# Tuning a nanobody against the ribonuclease P protein

A tyrosine on a helix, next to an arginine and beside a patch of β-sheet, marked this site on the ribonuclease P protein component from Eubacteriales. The binder was a nanobody (VHH). In each round, swaps were made to the best design so far, called the parent. All structures and effects came from computation, and none was measured in an experiment.

Target sequence: MSEFITLKDNRDFSRLYRRGKSFVSPVLVTYVIKNKSDNLRFGITTGKKVGKAVKRTRARRVIRAAYYQLYNDLKPGYDFVFVARSKTPFVKSQKVYDAMKNHLESAGVLKK

Starting nanobody: QVQLQESGGGLVQPGGSLRLSCAASGFTYEYYQDSWVRQAPGEGREWVSFIIDFIGLKYYADSVKGRFTIARDNVKNTLYLLMDSLKSDDTAVYYCAKRGLSSGPNNFDYWGQGTQVTVSS

Folding the sequences together gives this model.
């Protein structure tokens, strides 16, 4: 329905990496930080270890799908960066969803 | 007993090069972010570059992109910053830092003591 807000500036990603809470699993790394607005914003990073274009595209797709499924359960006012790992493009999308949900629960950013 | 020890700073002319090293010992956790942070006199800290090796991610501040290169030697557990085309604005104390990535008790930072870099004609 509405467009999702993405992080575009190098500085926004850097803020997450420097100051965000971090959560690591075999298929996903999640960074979370409170922002100064009521908006939810996110970014996706695929590093060199994910592979070439096809693999990077799948990794982004499964991460984005997981975020969109969880979006309405999020408290307002957070920035996220989701980082693909080497396994991310090779697992079922449900595994990425489960990892993301677990990280967001641990961060305390999901509604009751 | 964790330790971070920087070396390789010094005086260099504009356009010159230096390689900074940061030897790490005593670290047992596997998910670290390794950083180079600089501070000029009277200025705040600037995260110049960092590497998150286990995911293959490198970051450079806009002020140093194309001139600085971060790398790790995993055998020696040593972090490097190769600085080329140095300018007077690069004059600062350079620190290495390790930040543990994880929710919970392993989320802590360690800092080295710093090494001075001076770019002057």
């Amino acid at each position: 329905m509405s467009e999702f807000i993405t992080l575009k500036d190098n500085r926004d990603f850097s803020r997450l990496y420097r100051r965000g809470k971090s959560f690591v699993s075999p298929v996903l790394v999640t960074y979370v930080i409170k922002n100064k607005s009521d908006n939810l914003r996110f970014g996706i990073t695929t590093g060199k270890k994910v592979g070439k274009a096809v693999k990077r595209t799948r990794a982004r797709r499964v991460i984005r799908a997981a975020y969109y499924q969880l979006y309405n359960d999020l408290k307002p006012g957070y920035d996220f960066v989701f980082v693909a790992r080497s396994k991310t493009p090779f697992v079922k999308s449900q595994k990425v969803y489960d990892a993301m949900k677990n990280h967001l629960e641990s961060a305390g950013v999901l509604k009751k | 007993q964790v330790q971070l020890q920087e070396s390789g700073g010094g005086l260099v002319q504009p356009g010159g090069s230096l390689r900074l090293s940061c030897a790490a010992s005593g670290f047992t956790y596997e998910y670290y972010q390794d950083s180079w942070v600089r501070q000029a006199p009277g200025e705040g800290r600037e995260w110049v570059s960092f590497i998150i090796d286990f995911i293959g991610l490198k970051y450079y501040a806009d002020s140093v992109k194309g001139r600085f290169t971060i790398a790790r030697d995993n055998v020696k557990n040593t972090l490097y910053l190769l600085m080329d085309s140095l300018k007077s604005d690069d004059t600062a104390v350079y620190y290495c830092a390790k930040r543990g990535l994880s929710s919970g008790p392993n989320n802590f930072d360690y800092w080295g003591q710093g090494t001075q870099v001076t770019v002057s004609s």

Numbering ran sequentially along each chain and followed no antibody scheme. The helix tyrosine and arginine were target Y17 and R18.

## Round 1: Y31D

Binder Y31, in CDR1, rested against target V24 and was swapped for aspartate. From what the model said, Y31D likely diminished binding greatly, and the parent was kept.

The aspartate only grazed V24. A short, charged side chain was probably a poor substitute for an aromatic ring over this nonpolar spot.

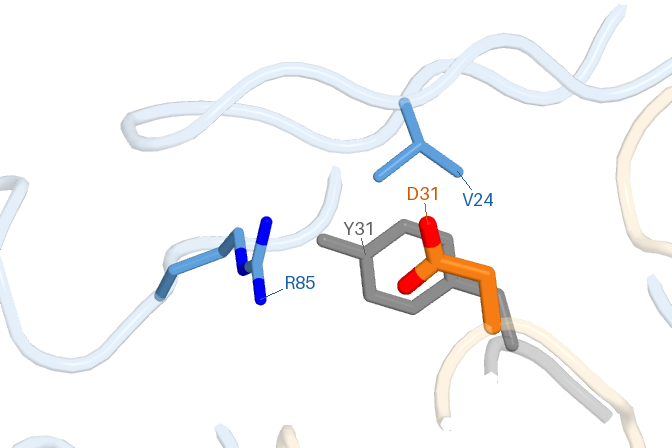
Y31D near target V24 and R85, with the old side chain in gray, the new one in orange and target residues in blue. Only one of the repeated predictions is pictured each time, with dashes for its possible hydrogen bonds; the text follows the consensus of the predictions, so the two can differ.

## Round 2: F54R/I55L/R99N/L101I

In CDR2, F54 lay against target V24, V29 and R85, and I55 against V83. In CDR3, R99 hydrogen-bonded to the target backbone at Y17, R18 and G20, and L101 touched S22. With all four swapped, the predicted call was much weaker binding than the parent's, so the set was dropped.

The variant could not be placed reliably, leaving no new contacts to interpret. Losing both a nonpolar ring and the arginine's hydrogen bonds was a plausible cause, but no swap was isolated.

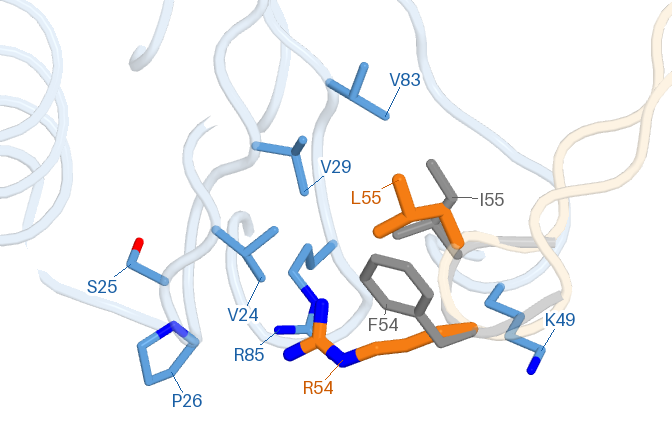
I55L and F54R, laid onto the parent's pose, near target V24, V29, K49, V83 and R85.

## Round 3: Y59F

Binder Y59, in CDR2, leaned on N10 and S14 of the target helix, and this swap removed only its hydroxyl. Y59F was predicted to be roughly affinity-preserving, and the parent stayed.

Phenylalanine kept the same partners, while binder L101 picked up a contact with target Y31. The hydroxyl appeared to add little to what the ring supplied.

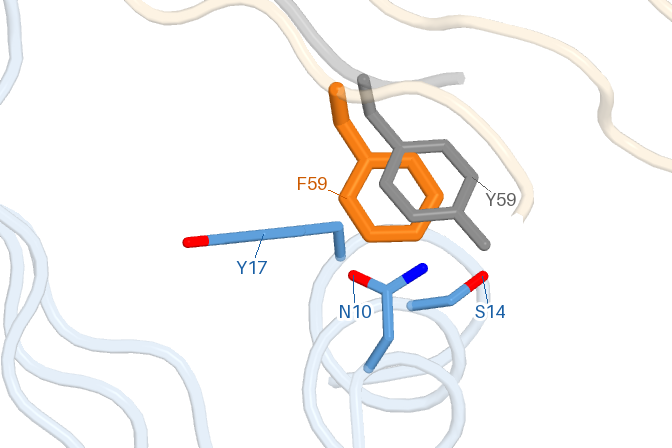
Y59F beside target N10, S14 and Y17.

## Round 4: Q33I

Binder Q33, in CDR1, only brushed target Y17, R18 and Y31. By the model's account, swapping it for isoleucine likely diminished binding, so glutamine remained.

Isoleucine settled against Y17, and binder F50 and R99 gained contacts with target S14 and R19, respectively. These gains did not explain the decline. A side chain that branched close to the backbone may have fitted awkwardly here.

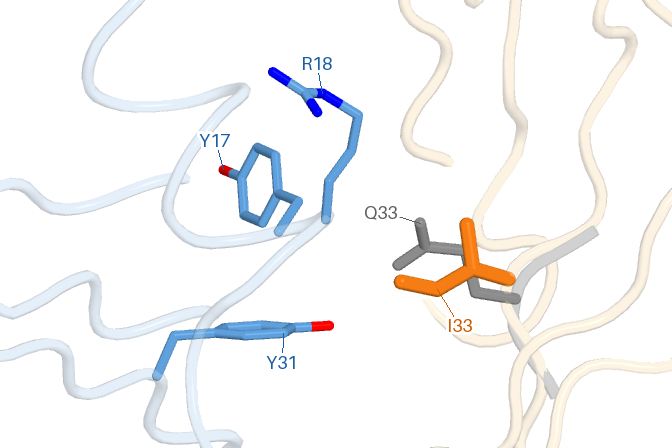
Q33I among target Y17, R18 and Y31.

## Round 5: R99S

Binder R99 reached from CDR3 to hydrogen-bond with the backbone of target Y17, R18 and G20. For the swap to serine, the computed binding call was greatly weakened relative to the parent, which was retained.

Serine made no lasting contact with the target. Backbone carbonyls near the end of a helix are often free to accept hydrogen bonds. A long, positively charged donor probably suited them, whereas serine could not span the gap.

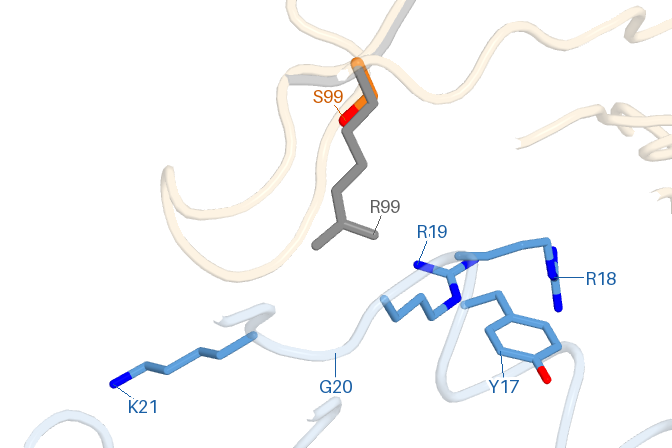
R99S beside the target stretch from Y17 to K21.

## Round 6: Y31G/L57M/R99N/S103K

Binder Y31 touched target V24, L57 in CDR2 lay on Y17 and T45, R99 held the backbone around R18, and S103 in CDR3 skimmed F23. The variant with all four swaps was predicted to be strongly affinity-lowering and was discarded.

No dependable binding pose emerged. Positions 31 and 99 had each been sensitive when changed alone, which made them suspects, but the methionine and lysine could not be judged separately.

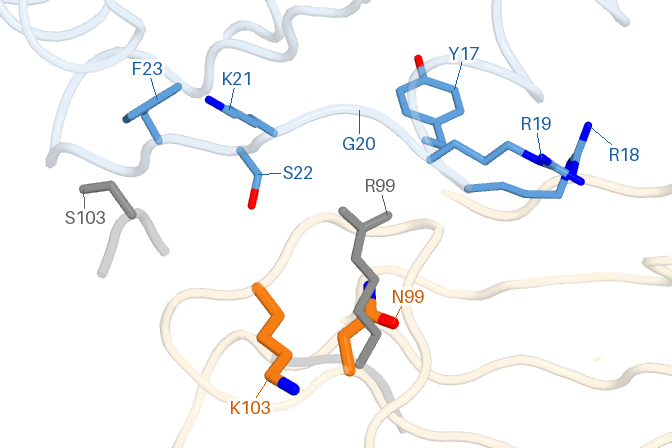
R99N and S103K, overlaid on the parent's pose, with target Y17 through F23.

## Round 7: Y31I

Binder Y31, which covered target V24, was swapped for isoleucine. The model indicated that Y31I likely diminished binding, and tyrosine stayed.

Isoleucine met target R85 instead of V24. Binder F54 gained contact with target V83 and L101 formed a backbone hydrogen bond to S22, but R99 lost its bond to G20. Together with the aspartate result, this suggested that nonpolar character softened the loss but could not replace the ring's reach toward V24.

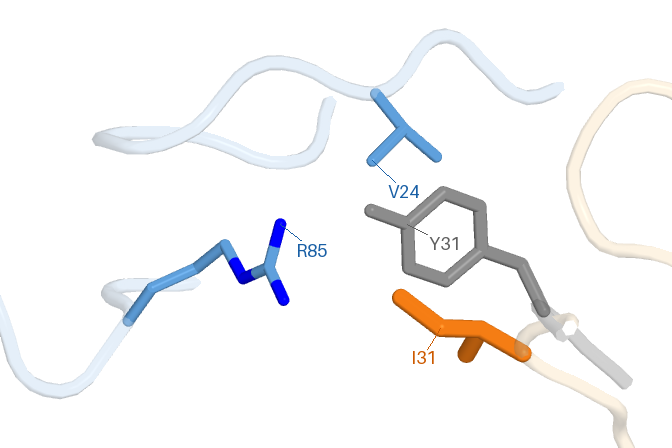
Y31I with target V24 and R85.

## Round 8: F54S

Binder F54, which spread over target V24, V29 and R85, became serine. The predicted call was weakened binding relative to the parent, and the swap was not kept.

Serine made only glancing contact with target K49 and R85. The small polar side chain probably left the valines of the sheet uncovered.

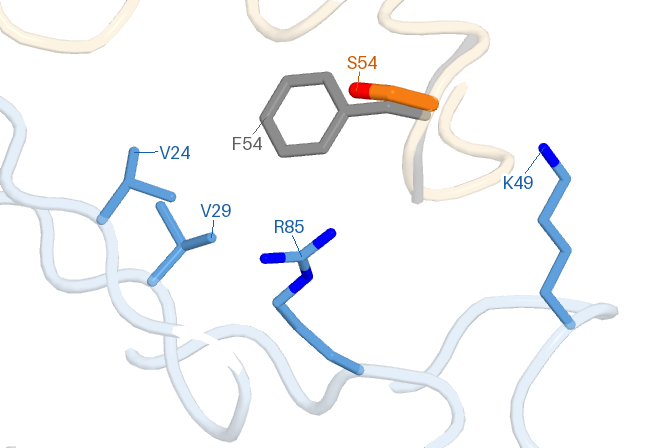
F54S with target V24, V29, K49 and R85.

## Round 9: Q33M

Binder Q33, at the fringe of target Y17, R18 and Y31, was swapped for methionine. Q33M was modelled as affinity-enhancing, and this variant became the parent.

Methionine nestled against both Y17 and R18. Its flexible, unbranched chain could probably follow the tyrosine ring and the arginine's nonpolar stem. Isoleucine had engaged only Y17, so shape and reach seemed to matter beyond hydrophobicity alone.

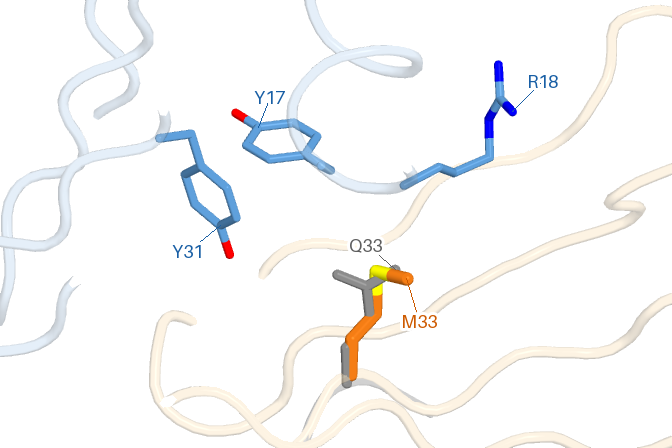
Q33M among target Y17, R18 and Y31.

## Round 10: Y31W/I55N/S103L/P105W

In the new parent, binder Y31 touched target V24 and R85, and I55 touched V83. In CDR3, S103 hydrogen-bonded to the backbone of target V24, and P105 sat against F23. From what the model said, these swaps together likely diminished binding sharply, and they were rejected.

The variant's placement was too uncertain to assign contacts. Added bulk and a polar residue facing V83 were both possible causes, and the round could not separate them.

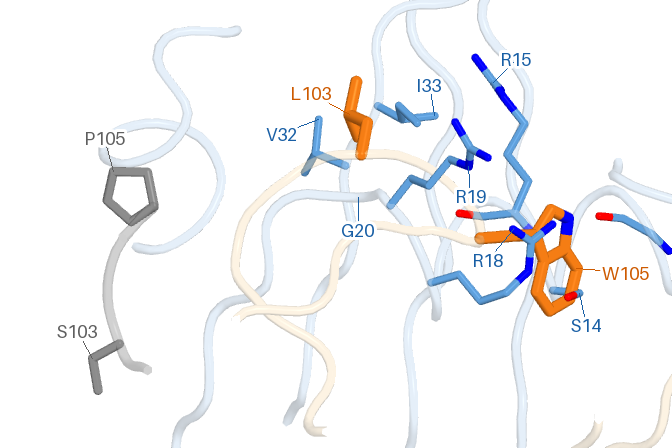
S103L and P105W, superimposed on the parent's pose, with target residues including R11, S14, R15, R18 and R19.

## Round 11: F50V/S102R/S103A/G104Y

Binder F50, in CDR2, pressed against target S14, Y17 and R18. In CDR3, S102 and S103 hydrogen-bonded to the backbone of target V24, while G104 lay at the edge of S22 and F23. The computed call for this set was far weaker binding, so the parent stood.

V50 and Y104 found no stable partner, R102 only brushed target S22, and A103 rested on F23. Binder I52 also lost its contact with target Y17. The hold on both helix and strand seemed to loosen, though no single swap could be blamed.

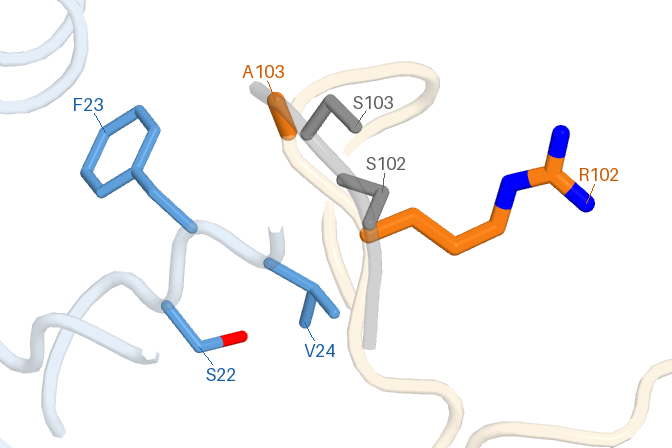
S103A and S102R along target S22, F23 and V24.

## Round 12: F54D/Y59Q/P105W/N107Q

Binder F54 contacted target V29 and R85, Y59 touched S14, P105 touched F23, and N107 in CDR3 hydrogen-bonded to S22. The variant was annotated in the prediction as strongly affinity-lowering and was set aside.

D54 formed a salt bridge with target R85, Q59 touched and hydrogen-bonded to S14, and W105 lay on K21, while Q107 had no steady partner. The new polar contacts apparently did not repay what was lost, perhaps because polar groups must shed bound water before pairing.

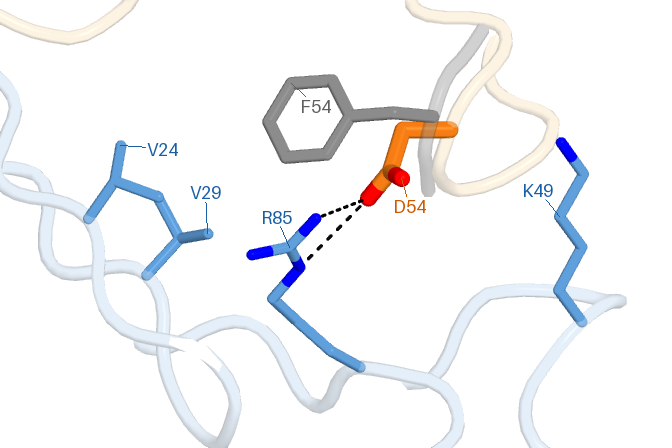
F54D with target V24, V29, K49 and R85.

## Round 13: P105G

Binder P105, which sat against target F23, was swapped for glycine. According to the model, P105G likely enhanced binding, and it joined Q33M in the parent.

G105 made a backbone-to-backbone hydrogen bond with target S22. Proline lacks an amide hydrogen and restricts the chain, whereas glycine has that hydrogen and bends freely. Either difference could have helped CDR3 pair with the target strand.

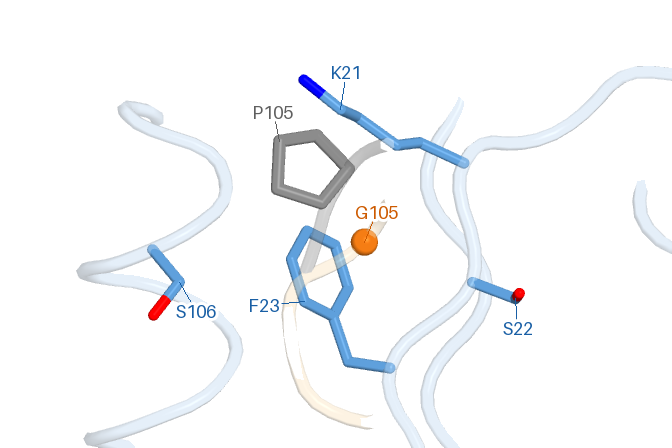
P105G near target K21, S22 and F23.

## Round 14: Y59D

Binder Y59, lying against target N10 and S14, became aspartate. The modelled binding call was weakened relative to the parent, so tyrosine was kept.

Aspartate hydrogen-bonded to S14 but gave up the ring's packing, and binder M33 lost contact with target Y17. Since phenylalanine had been tolerated, a broad surface against the helix seemed more useful here than a hydrogen bond.

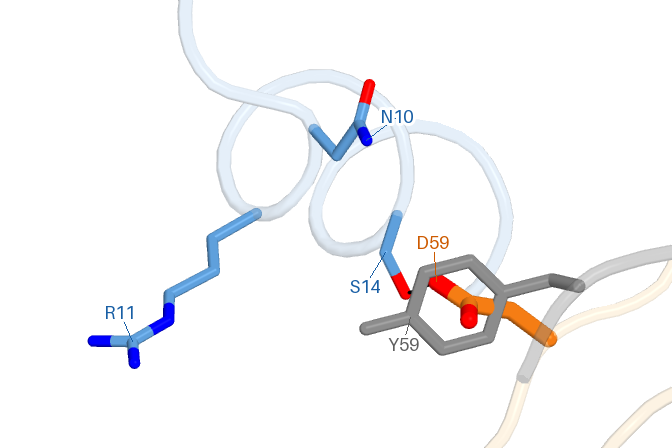
Y59D beside target N10, R11 and S14.

## Round 15: M33Q/I55L/S103P/G105P

Binder M33 lay on target Y17 and R18, I55 touched V83, S103 skimmed F23 and V24, and G105 bonded to the S22 backbone. The combined variant was predicted to be affinity-lowering and was not carried forward.

Q33 hydrogen-bonded to the backbone of target Y17, L55 reached V29, V83 and R85, and P103 stayed peripheral. P105 made no lasting contact, and binder N107 lost its bond to S22. Undoing both earlier gains was the likeliest cause, and it could have masked any benefit from the leucine.

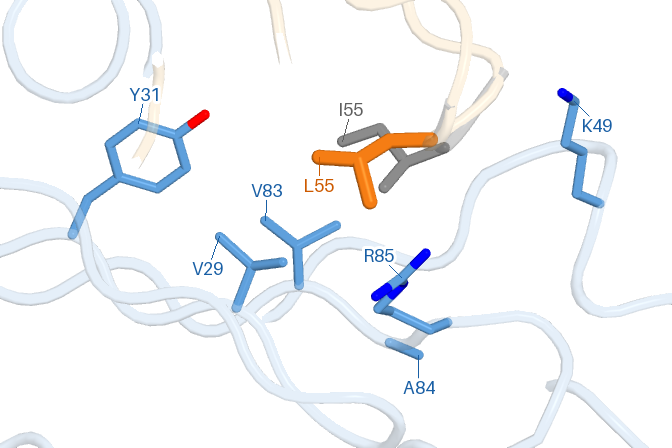
I55L with target V29, Y31, K49, V83, A84 and R85.

## Round 16: D53E/I55L/L57I/G104T

In CDR2, D53 made a backbone hydrogen bond to target K49, I55 touched V83, and L57 touched Y17. In CDR3, G104 grazed target F23. The model suggested that these swaps together likely enhanced binding, and all four entered the parent.

L55 covered target V29 as well as V83, and I57 met Y17, T45 and V83. E53 and T104 made only faint contact with target K49 and F23, respectively. Fuller nonpolar packing over the sheet was a reasonable explanation, although none of these swaps was tested alone.

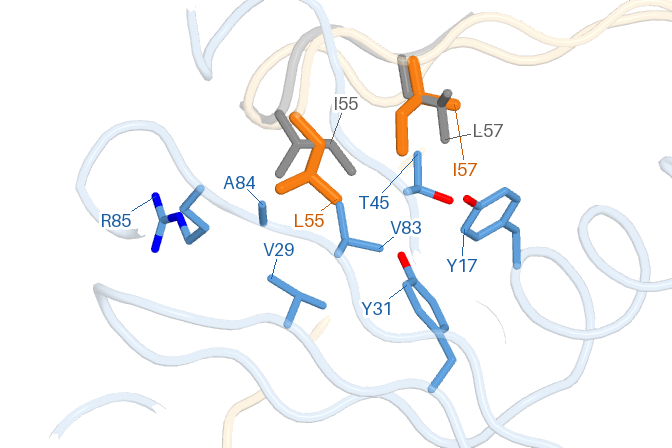
I55L and L57I with target residues including Y17, V29, T45 and V83.

## Round 17: S102Y

Binder S102, whose backbone hydrogen-bonded to that of target V24, was swapped for tyrosine. S102Y was computed to be about affinity-preserving, and the parent was unchanged.

Tyrosine only skirted target S22, F23 and V24. Binder Y31 gained contact with target R85 and Y59 with Y17, while M33 lost R18 and R99 lost its bond to G20. The gains and losses may have roughly cancelled.

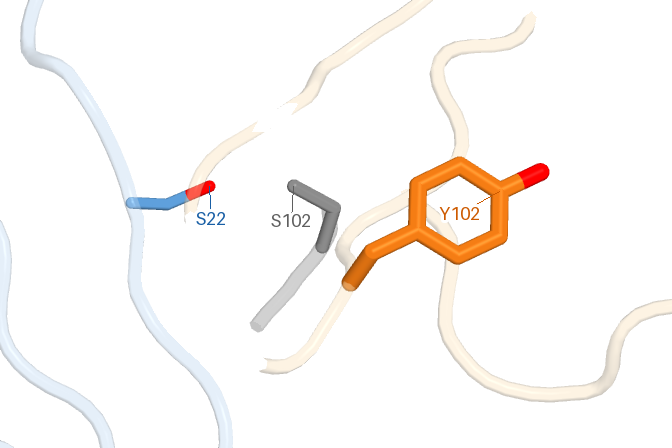
S102Y next to target S22.

## Round 18: F50I

Binder F50, set against target S14, Y17 and R18, became isoleucine. The predicted call was greatly weakened binding relative to the parent, and phenylalanine stayed.

Isoleucine retained only R18. Farther away, binder Y31 and F54 lost target V24, and L55 lost V29. Binder Y59 gained contacts with target F13 and Y17, and D62 formed a salt bridge with R11, but these did not compensate. Such widespread changes suggested that the ring helped seat the whole nanobody.

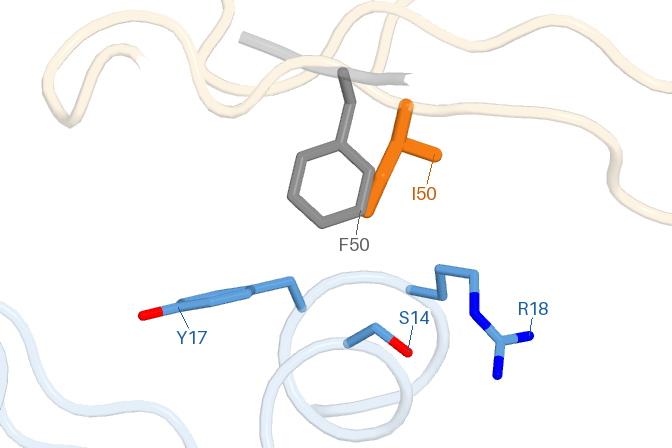
F50I with target S14, Y17 and R18.

## The best design

The best design came from round 16 and carried Q33M/D53E/I55L/L57I/G104T/P105G. It was predicted to bind far better than the starting nanobody, and its interface was modelled with confidence.

Final nanobody: QVQLQESGGGLVQPGGSLRLSCAASGFTYEYYMDSWVRQAPGEGREWVSFIIEFLGIKYYADSVKGRFTIARDNVKNTLYLLMDSLKSDDTAVYYCAKRGLSSTGNNFDYWGQGTQVTVSS

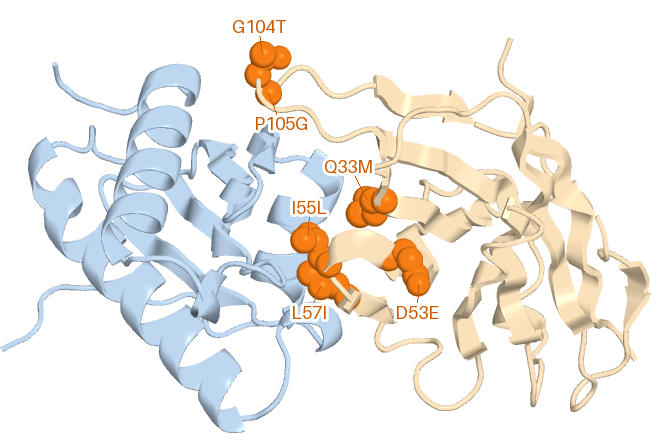
The whole final complex, with the target in pale blue, the binder in pale orange and side chains that differ from the start as orange spheres.

## What this target wanted

At the target helix, the predictions favored an aromatic ring at binder position 50, against S14, Y17 and R18, and an arginine at 99 to reach the backbone of R18 and G20. Position 33 did best with a flexible, unbranched nonpolar chain. Position 59 favored a ring, with or without a hydroxyl.

Over the sheet, they favored nonpolar cover: tyrosine at binder position 31 on target V24, and phenylalanine at 54 across V24, V29 and R85. Binder L55 and I57 suited the area around target V83, though they were supported only as part of a group. Along the strand at target S22, the preference was for glycine at binder position 105, which allowed backbone pairing, while position 102 tolerated tyrosine.

The predictions argued against shortening binder R99, placing β-branched isoleucine at 31, 33 or 50, and trading the interface rings for small polar or acidic side chains. Variants that gave up a ring fared worse even when they gained a hydrogen bond or a salt bridge to this positively charged surface.